# Comparing antibody edits against a Flavobacterium RelE/ParE toxin

The target was a type II toxin-antitoxin system RelE/ParE family toxin from Flavobacterium.

Target sequence: MRKLEFSERSLKEIRNTVDYLKVKWSERISDNFLKELKRNIDLIQINPELFPISEFEGLRKCVVSKQTSVFFIIKNNIVYIVSVFDTRQNPNKIKELKL

Starting antibody Fv, numbered sequentially along each chain: VH: EVQLVESGGGLVQPGGSLRLSCAASGFTFSSHYMNWVRQAPGKGLEWVGEIESKSYSYTTHYAESVKGRFTISRDDSKNSLYLQMNSLKTEDTAVYYCARLSSKFPITENDNDRKSPWGQGTTVTVSS VL: DIVMTQTPLSLSVTPGQPASISCKSSQSVKLEFIYTGLNWVLQKPGQSPQRLIYEVSNRDSGVPDRFSGSGSGTDFTLKISRVEAEDVGVYYCMQDLSPPTFGQGTKLEIK

Predicted complex (target, then binder):
Amino acid sequence: MRKLEFSERSLKEIRNTVDYLKVKWSERISDNFLKELKRNIDLIQINPELFPISEFEGLRKCVVSKQTSVFFIIKNNIVYIVSVFDTRQNPNKIKELKL
Amino acid sequence: EVQLVESGGGLVQPGGSLRLSCAASGFTFSSHYMNWVRQAPGKGLEWVGEIESKSYSYTTHYAESVKGRFTISRDDSKNSLYLQMNSLKTEDTAVYYCARLSSKFPITENDNDRKSPWGQGTTVTVSS
Amino acid sequence: DIVMTQTPLSLSVTPGQPASISCKSSQSVKLEFIYTGLNWVLQKPGQSPQRLIYEVSNRDSGVPDRFSGSGSGTDFTLKISRVEAEDVGVYYCMQDLSPPTFGQGTKLEIK
Repeated sequence: MRKLEFSERSLKEIRNTVDYLKVKWSERISDNFLKELKRNIDLIQINPELFPISEFEGLRKCVVSKQTSVFFIIKNNIVYIVSVFDTRQNPNKIKELKL
Repeated sequence: EVQLVESGGGLVQPGGSLRLSCAASGFTFSSHYMNWVRQAPGKGLEWVGEIESKSYSYTTHYAESVKGRFTISRDDSKNSLYLQMNSLKTEDTAVYYCARLSSKFPITENDNDRKSPWGQGTTVTVSS
Repeated sequence: DIVMTQTPLSLSVTPGQPASISCKSSQSVKLEFIYTGLNWVLQKPGQSPQRLIYEVSNRDSGVPDRFSGSGSGTDFTLKISRVEAEDVGVYYCMQDLSPPTFGQGTKLEIK
């Protein structure tokens, strides 16, 4: 099992999404977002190579749900979470994602 | 080794302006969020603001006490961080540090990119 | 903003004895299973601040193992198992989850 690290961007994105869902929807919706996120990050950590390369150079993509995608890279036995994009908090398409 | 060196501090009158610089070396400056932190004489540490890396469009955030008066910028080609201070007040008197505060790491195996360096500080005195 | 409250604000310790500093946040600094943004910073007399501990309990490189951090949620503790003369200074807890904020500082002195 590889080490798991989160970028500063991904932490801010997760926090913003959780806060948005709690306020605009409910704590249950926010908890479900976190539960699904955790389940999929666990899958990435176990078998990161099973996830396809994304349109962003060098990044792999895990589709968590209709609203949520995780972008990550594998380097030196580390799974590095670059971005967690959720359309409920940010409806605009990701335009620039680099390391 | 990893180093941050602040400069540009000095004595300035209330309402004046001053520009601080921070020269970085020994780590991958362009990959990191950078912060300014200040310490008034005899007081604790106060966060001033941050600037994100190019990957996050150099977005800035500020403490309420300085918002609208201070501007953080960076020049990755010069490994330099800047703090433009306008409309200075006596309560802005402090030692100003540039620092890397986050425990989050950029994508790297270089141990220097995992450190949390602070500069030596530069003193700003706002007085009539 | 998340308010960080330290106790005590001042601490006098006999060399070789333990010391303990408490930090309480006004709201959780934990991002679920992912991250707990609680750090400890030391400023020795006449020096710039330096980070000792990140993410609650991880010591930075070069920090002696007599320093340990613990806690969860909103309540955190820094312990020094046997205080030495070079440990004097002001200890700050700091959260980095969203706009960074520092506690008031705890001044550690040798008795």

All structures and binding outcomes here were predicted by computer, and none was measured experimentally.

## 1. Heavy-chain I107F

Heavy-chain I107F, in CDR-H3, left predicted binding about the same. Isoleucine lay against target Y80 and L99. Phenylalanine also reached target I73 and K75 and added a backbone hydrogen bond to Y80, without evident benefit. The starting sequence remained the working design.

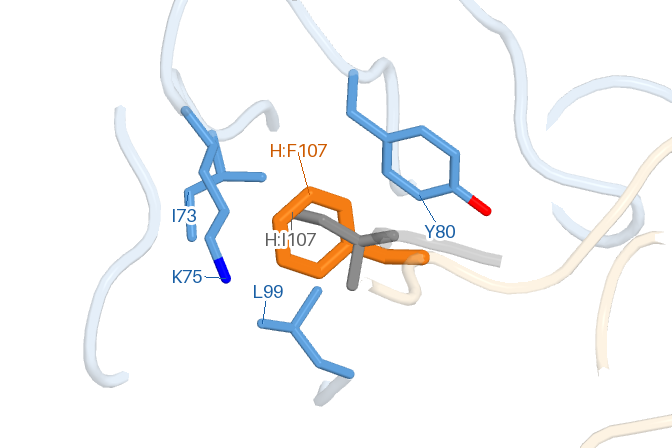
Heavy-chain I107F, with the old side chain gray, the new one orange, and target I73, K75, Y80 and L99 blue. These views use one predicted model apiece and draw its polar contacts as dashes; the text goes by what most predictions agree on, which may be fewer bonds.

## 2. Light-chain F33W

Light-chain F33W, in CDR-L1, made a better predicted binder and entered the working design. Both rings touched target K38 and I41, but tryptophan exchanged L37 for F6. Its larger ring may have better filled the space between the target's helix and strand.

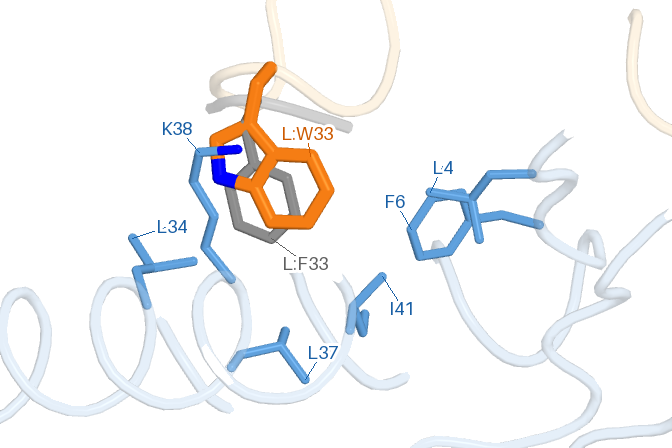
Light-chain F33W beside target F6, L37, K38 and I41.

## 3. Heavy-chain I107E / light-chain I34F

With heavy-chain I107E / light-chain I34F, predicted binding was far weaker. Heavy-chain I107 had contacted target K75 and Y80, and light-chain I34 target F6 and I14. The mutant could not be placed reliably, so its contacts were unknown, and neither edit could be singled out.

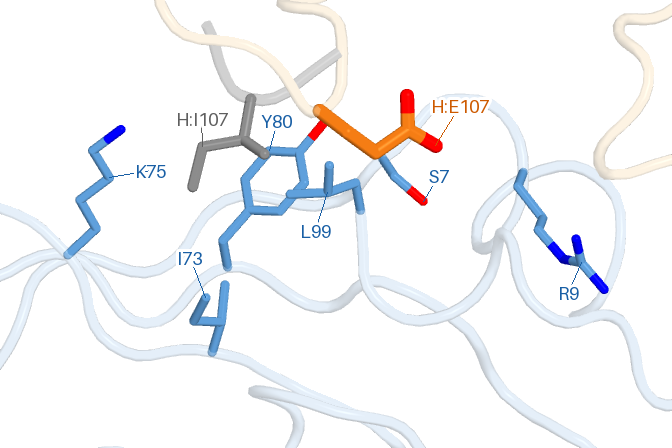
Heavy-chain I107E overlaid on the working design's pose, near target I73, K75 and Y80.

## 4. Heavy-chain K104R / light-chain W33Y

The heavy-chain K104R / light-chain W33Y mutant underperformed in silico. In CDR-H3, arginine reached target F6 but lost lysine's salt bridge to E5. Tyrosine kept target K38 while trading F6 and I41 for L34 and K35. Lost charge pairing, poorer hydrophobic packing or both could have been responsible.

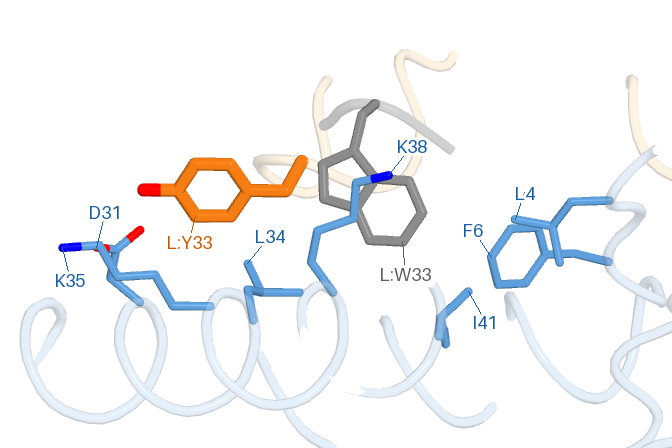
Light-chain W33Y among target F6, L34, K35, K38 and I41.

## 5. Heavy-chain I107F

Tested alongside light-chain W33, heavy-chain I107F made little difference to predicted binding. The ring preserved contacts with target K75 and Y80 and added I73 and L99. Isoleucine apparently sufficed, and it stayed.

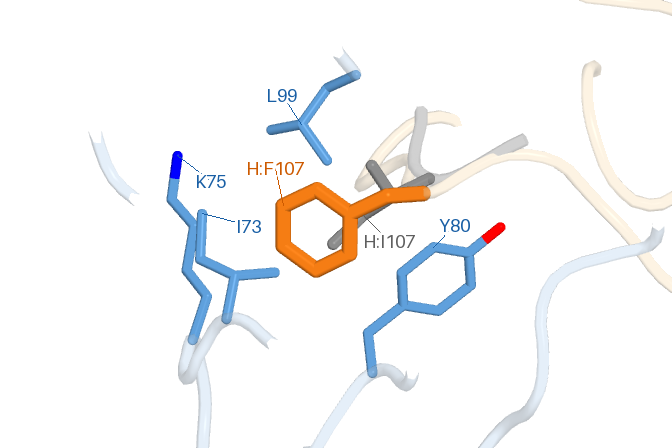
Heavy-chain I107F with target I73, K75, Y80 and L99.

## 6. Heavy-chain K54N/S55W

The modelled interaction held steady with heavy-chain K54N/S55W in CDR-H2, and neither edit was kept. Lysine had only grazed target E96, and asparagine found no lasting partner. Tryptophan replaced a backbone hydrogen bond to target R9 with packing against L59 and V82, so gains and losses may have cancelled.

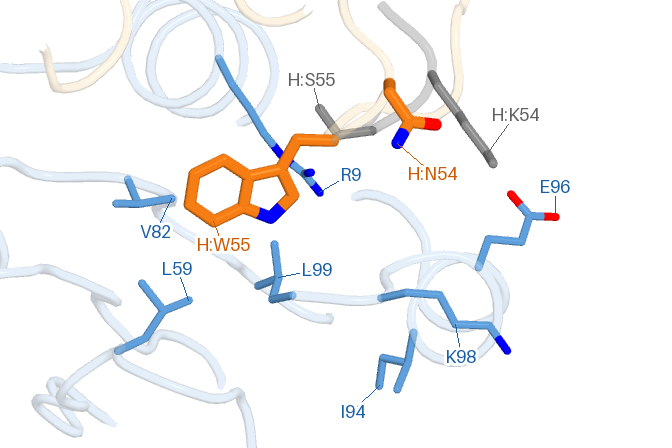
Heavy-chain K54N/S55W near target R9, L59, V82 and E96.

## 7. Heavy-chain K104G

Heavy-chain K104G roughly matched the working design in silico and was set aside. Removing the side chain cost a salt bridge to target E5 and most packing against E8 and L11. Neighbouring heavy-chain F105 gained a backbone-to-backbone hydrogen bond with target F6, perhaps compensating.

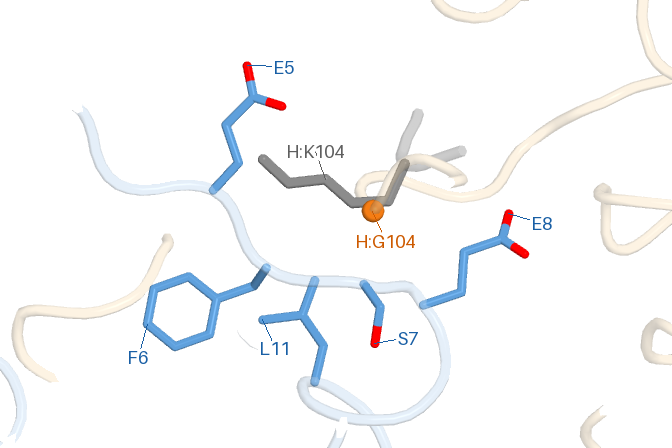
Heavy-chain K104G beside target E5, F6, E8 and L11.

## 8. Heavy-chain K104A

After heavy-chain K104A, predicted binding was essentially unchanged, so lysine stayed. Alanine retained target E8 but gave up E5 and L11, suggesting that a long, charged side chain was dispensable here.

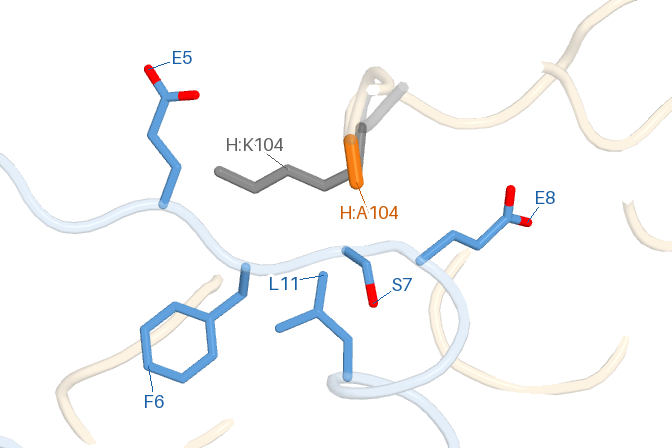
Heavy-chain K104A near target E5, E8 and L11.

## 9. Heavy-chain Y33F/Y56L

With heavy-chain Y33F/Y56L, the modelled interaction got stronger, and both edits were carried forward. In CDR-H1, phenylalanine kept tyrosine's contact with target E8, adding a backbone hydrogen bond to it and packing against K12. In CDR-H2, leucine retained target R9 and K12 but released E13. Nonpolar groups may have suited the carbon stems of these charged residues, though neither edit was tested alone.

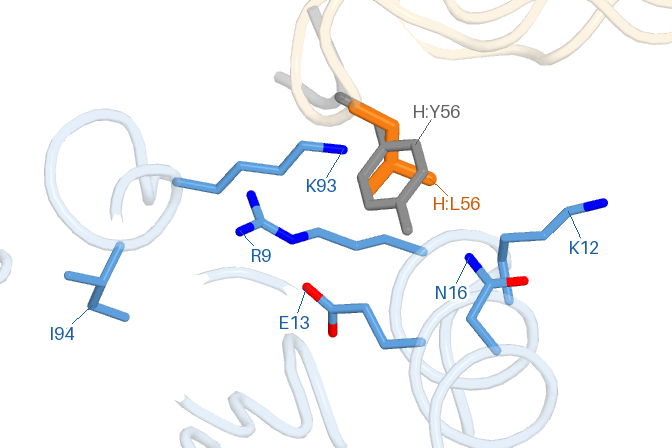
Heavy-chain Y56L beside target R9, K12 and E13.

## 10. Heavy-chain P106Y / light-chain W33D

Heavy-chain P106Y / light-chain W33D produced a much poorer predicted binder. Proline had only brushed target Y80. Tyrosine hydrogen-bonded to the backbone of target K98 and L99, but its CDR-H3 neighbours lost their backbone bonds to Y80. Of tryptophan's target partners, F6, L37, K38 and I41, aspartate kept only K38. A small charged group probably suited that hydrophobic patch badly, although losing the rigid proline may also have mattered.

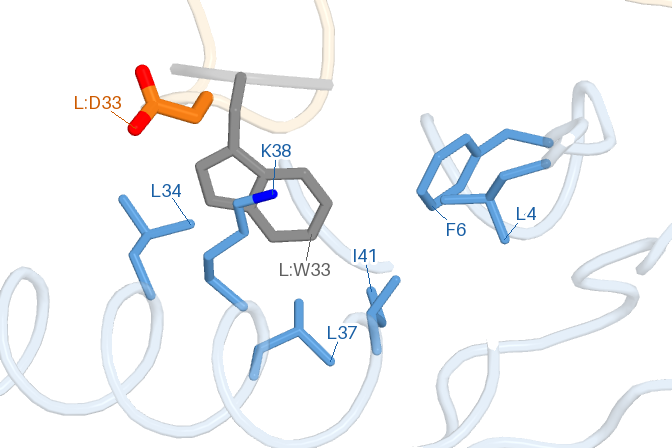
Light-chain W33D with target F6, L37, K38 and I41.

## 11. Heavy-chain F33K/T59Q

Predicted binding hardly moved with heavy-chain F33K/T59Q, which was not adopted. Lysine formed a salt bridge with target E8, possibly offsetting the loss of phenylalanine's backbone bond and its packing against E8 and K12. Heavy-chain position 59 had no consistent target contact before or after.

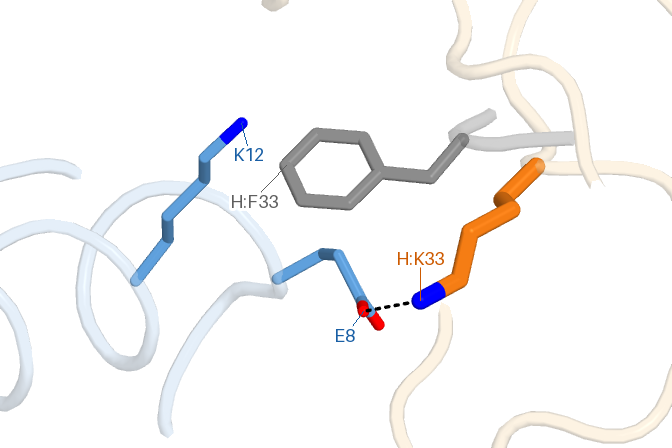
Heavy-chain F33K near target E8 and K12.

## 12. Heavy-chain K104L / light-chain W33D

The modelled interaction got weaker with heavy-chain K104L / light-chain W33D. Leucine added target F6 and S7 to lysine's E8 and L11 contacts, while aspartate again touched only K38. The missing tryptophan was a plausible cause, though the pair did not isolate it.

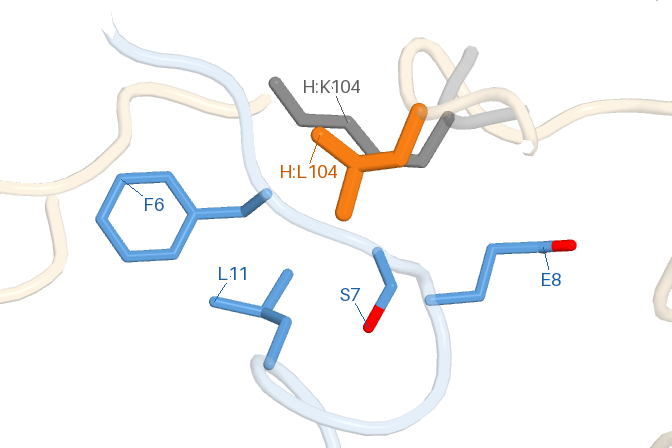
Heavy-chain K104L beside target F6, S7, E8 and L11.

## 13. Light-chain I34L

Light-chain I34L, in CDR-L1, underperformed the working design in silico. Leucine kept isoleucine's contacts with target F6 and I14 and added L11, so contacts alone did not explain the decline. Isoleucine, which branches nearer the backbone, may have fitted more comfortably.

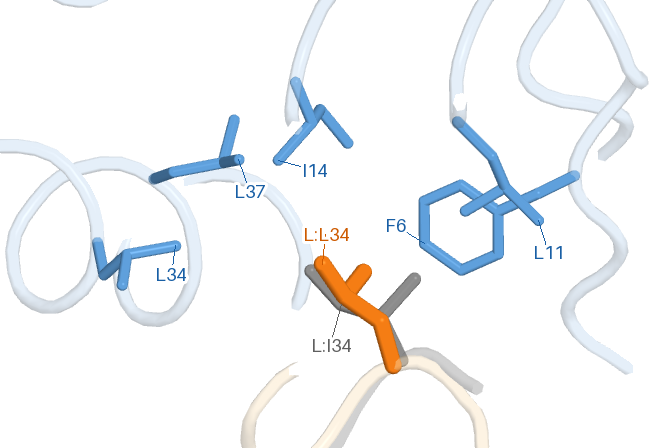
Light-chain I34L among target F6, L11 and I14.

## 14. Light-chain E32W/W33Q

For light-chain E32W/W33Q, predicted binding was much weaker. Glutamate had rested against target L34, whereas the new tryptophan found no stable contact. Glutamine merely skimmed target K38, abandoning F6, L37 and I41. A tryptophan one position earlier apparently could not stand in for light-chain W33.

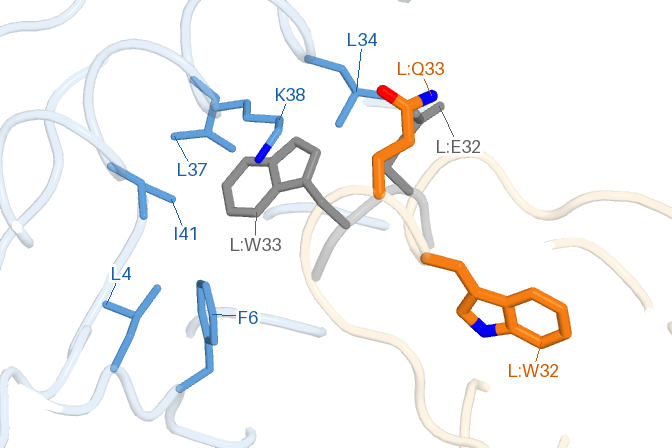
Light-chain E32W/W33Q near target F6, L34, L37, K38 and I41.

## 15. Heavy-chain K104G / light-chain E32S

Heavy-chain K104G / light-chain E32S outperformed the working design in silico and replaced it. Glycine shed most packing against target E8 and L11, and heavy-chain F105 again bonded to the backbone of target F6. Serine kept glutamate's contact with target L34, while light-chain W33 gained a hydrogen bond to that residue's backbone.

Smaller side chains may have let both loops settle. Heavy-chain K104G alone had been neutral in an earlier design, but light-chain E32S was never tested separately, so the gain may have needed the combination.

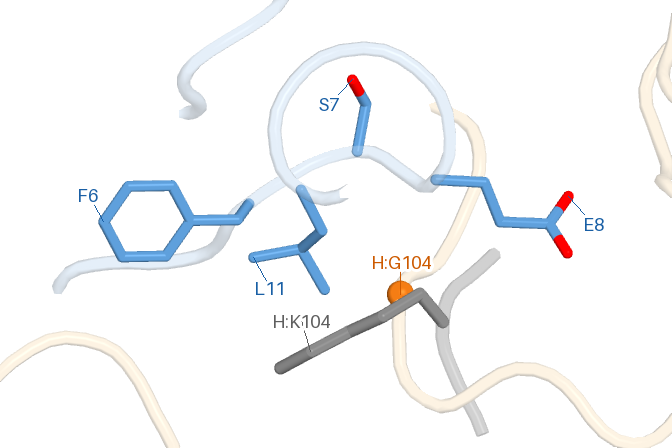
Heavy-chain K104G with target F6, S7, E8 and L11.

## 16. Heavy-chain I107F

On this background, heavy-chain I107F gave a comparable predicted binder and was not kept. Phenylalanine extended packing from target I73 and Y80 to K75 and L99, with a backbone hydrogen bond to Y80. Once more, broader contact brought no clear advantage.

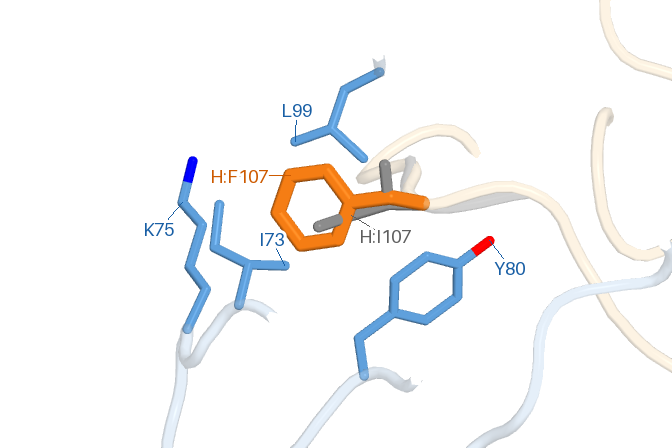
Heavy-chain I107F beside target I73, K75, Y80 and L99.

## 17. Light-chain S32N

Light-chain S32N weakened predicted binding, so serine stayed. Both residues touched target L34, leaving no obvious explanation in the contacts.

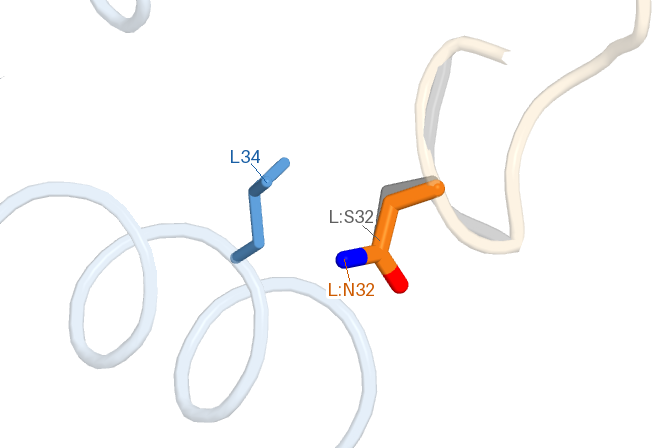
Light-chain S32N next to target L34.

## What the predictions favor

The best design came from mutant 15 and was a far better predicted binder than the start. It carried heavy-chain Y33F/Y56L/K104G and light-chain E32S/F33W.

Final sequence: VH: EVQLVESGGGLVQPGGSLRLSCAASGFTFSSHFMNWVRQAPGKGLEWVGEIESKSLSYTTHYAESVKGRFTISRDDSKNSLYLQMNSLKTEDTAVYYCARLSSGFPITENDNDRKSPWGQGTTVTVSS VL: DIVMTQTPLSLSVTPGQPASISCKSSQSVKLSWIYTGLNWVLQKPGQSPQRLIYEVSNRDSGVPDRFSGSGSGTDFTLKISRVEAEDVGVYYCMQDLSPPTFGQGTKLEIK

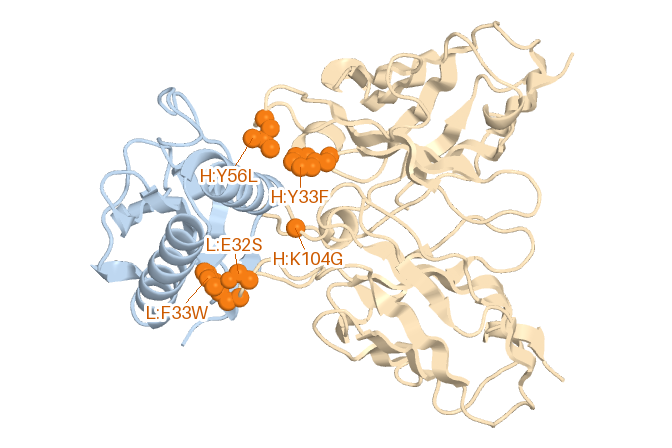
The final complex, with the target pale blue, the antibody pale orange and side chains differing from the start as orange spheres.

The predictions most clearly favor well-fitted hydrophobic side chains in CDR-L1: light-chain W33 against target F6, L37, K38 and I41, and light-chain I34 against target F6 and I14. As pairs, they favor nonpolar heavy-chain F33 and L56 along target E8, R9 and K12, and small residues at heavy-chain 104 and light-chain 32. Either isoleucine or phenylalanine suits heavy-chain 107, beside target I73 and Y80.

Polar contacts completed the modelled interface, though no edit tested them directly. Heavy-chain E50 and E52 formed salt bridges with target K12, heavy-chain E109 with target K75, and heavy-chain R114 with target E5. Hydrogen bonds joined heavy-chain S102 to target E8, heavy-chain F105 to target F6 through their backbones, and light-chain Y35 and L97 to target R15.

The predictions argue against leucine at light-chain 34 and asparagine at light-chain 32. They also discourage replacing light-chain W33: every mutant that did so fared worse, although each carried a second edit.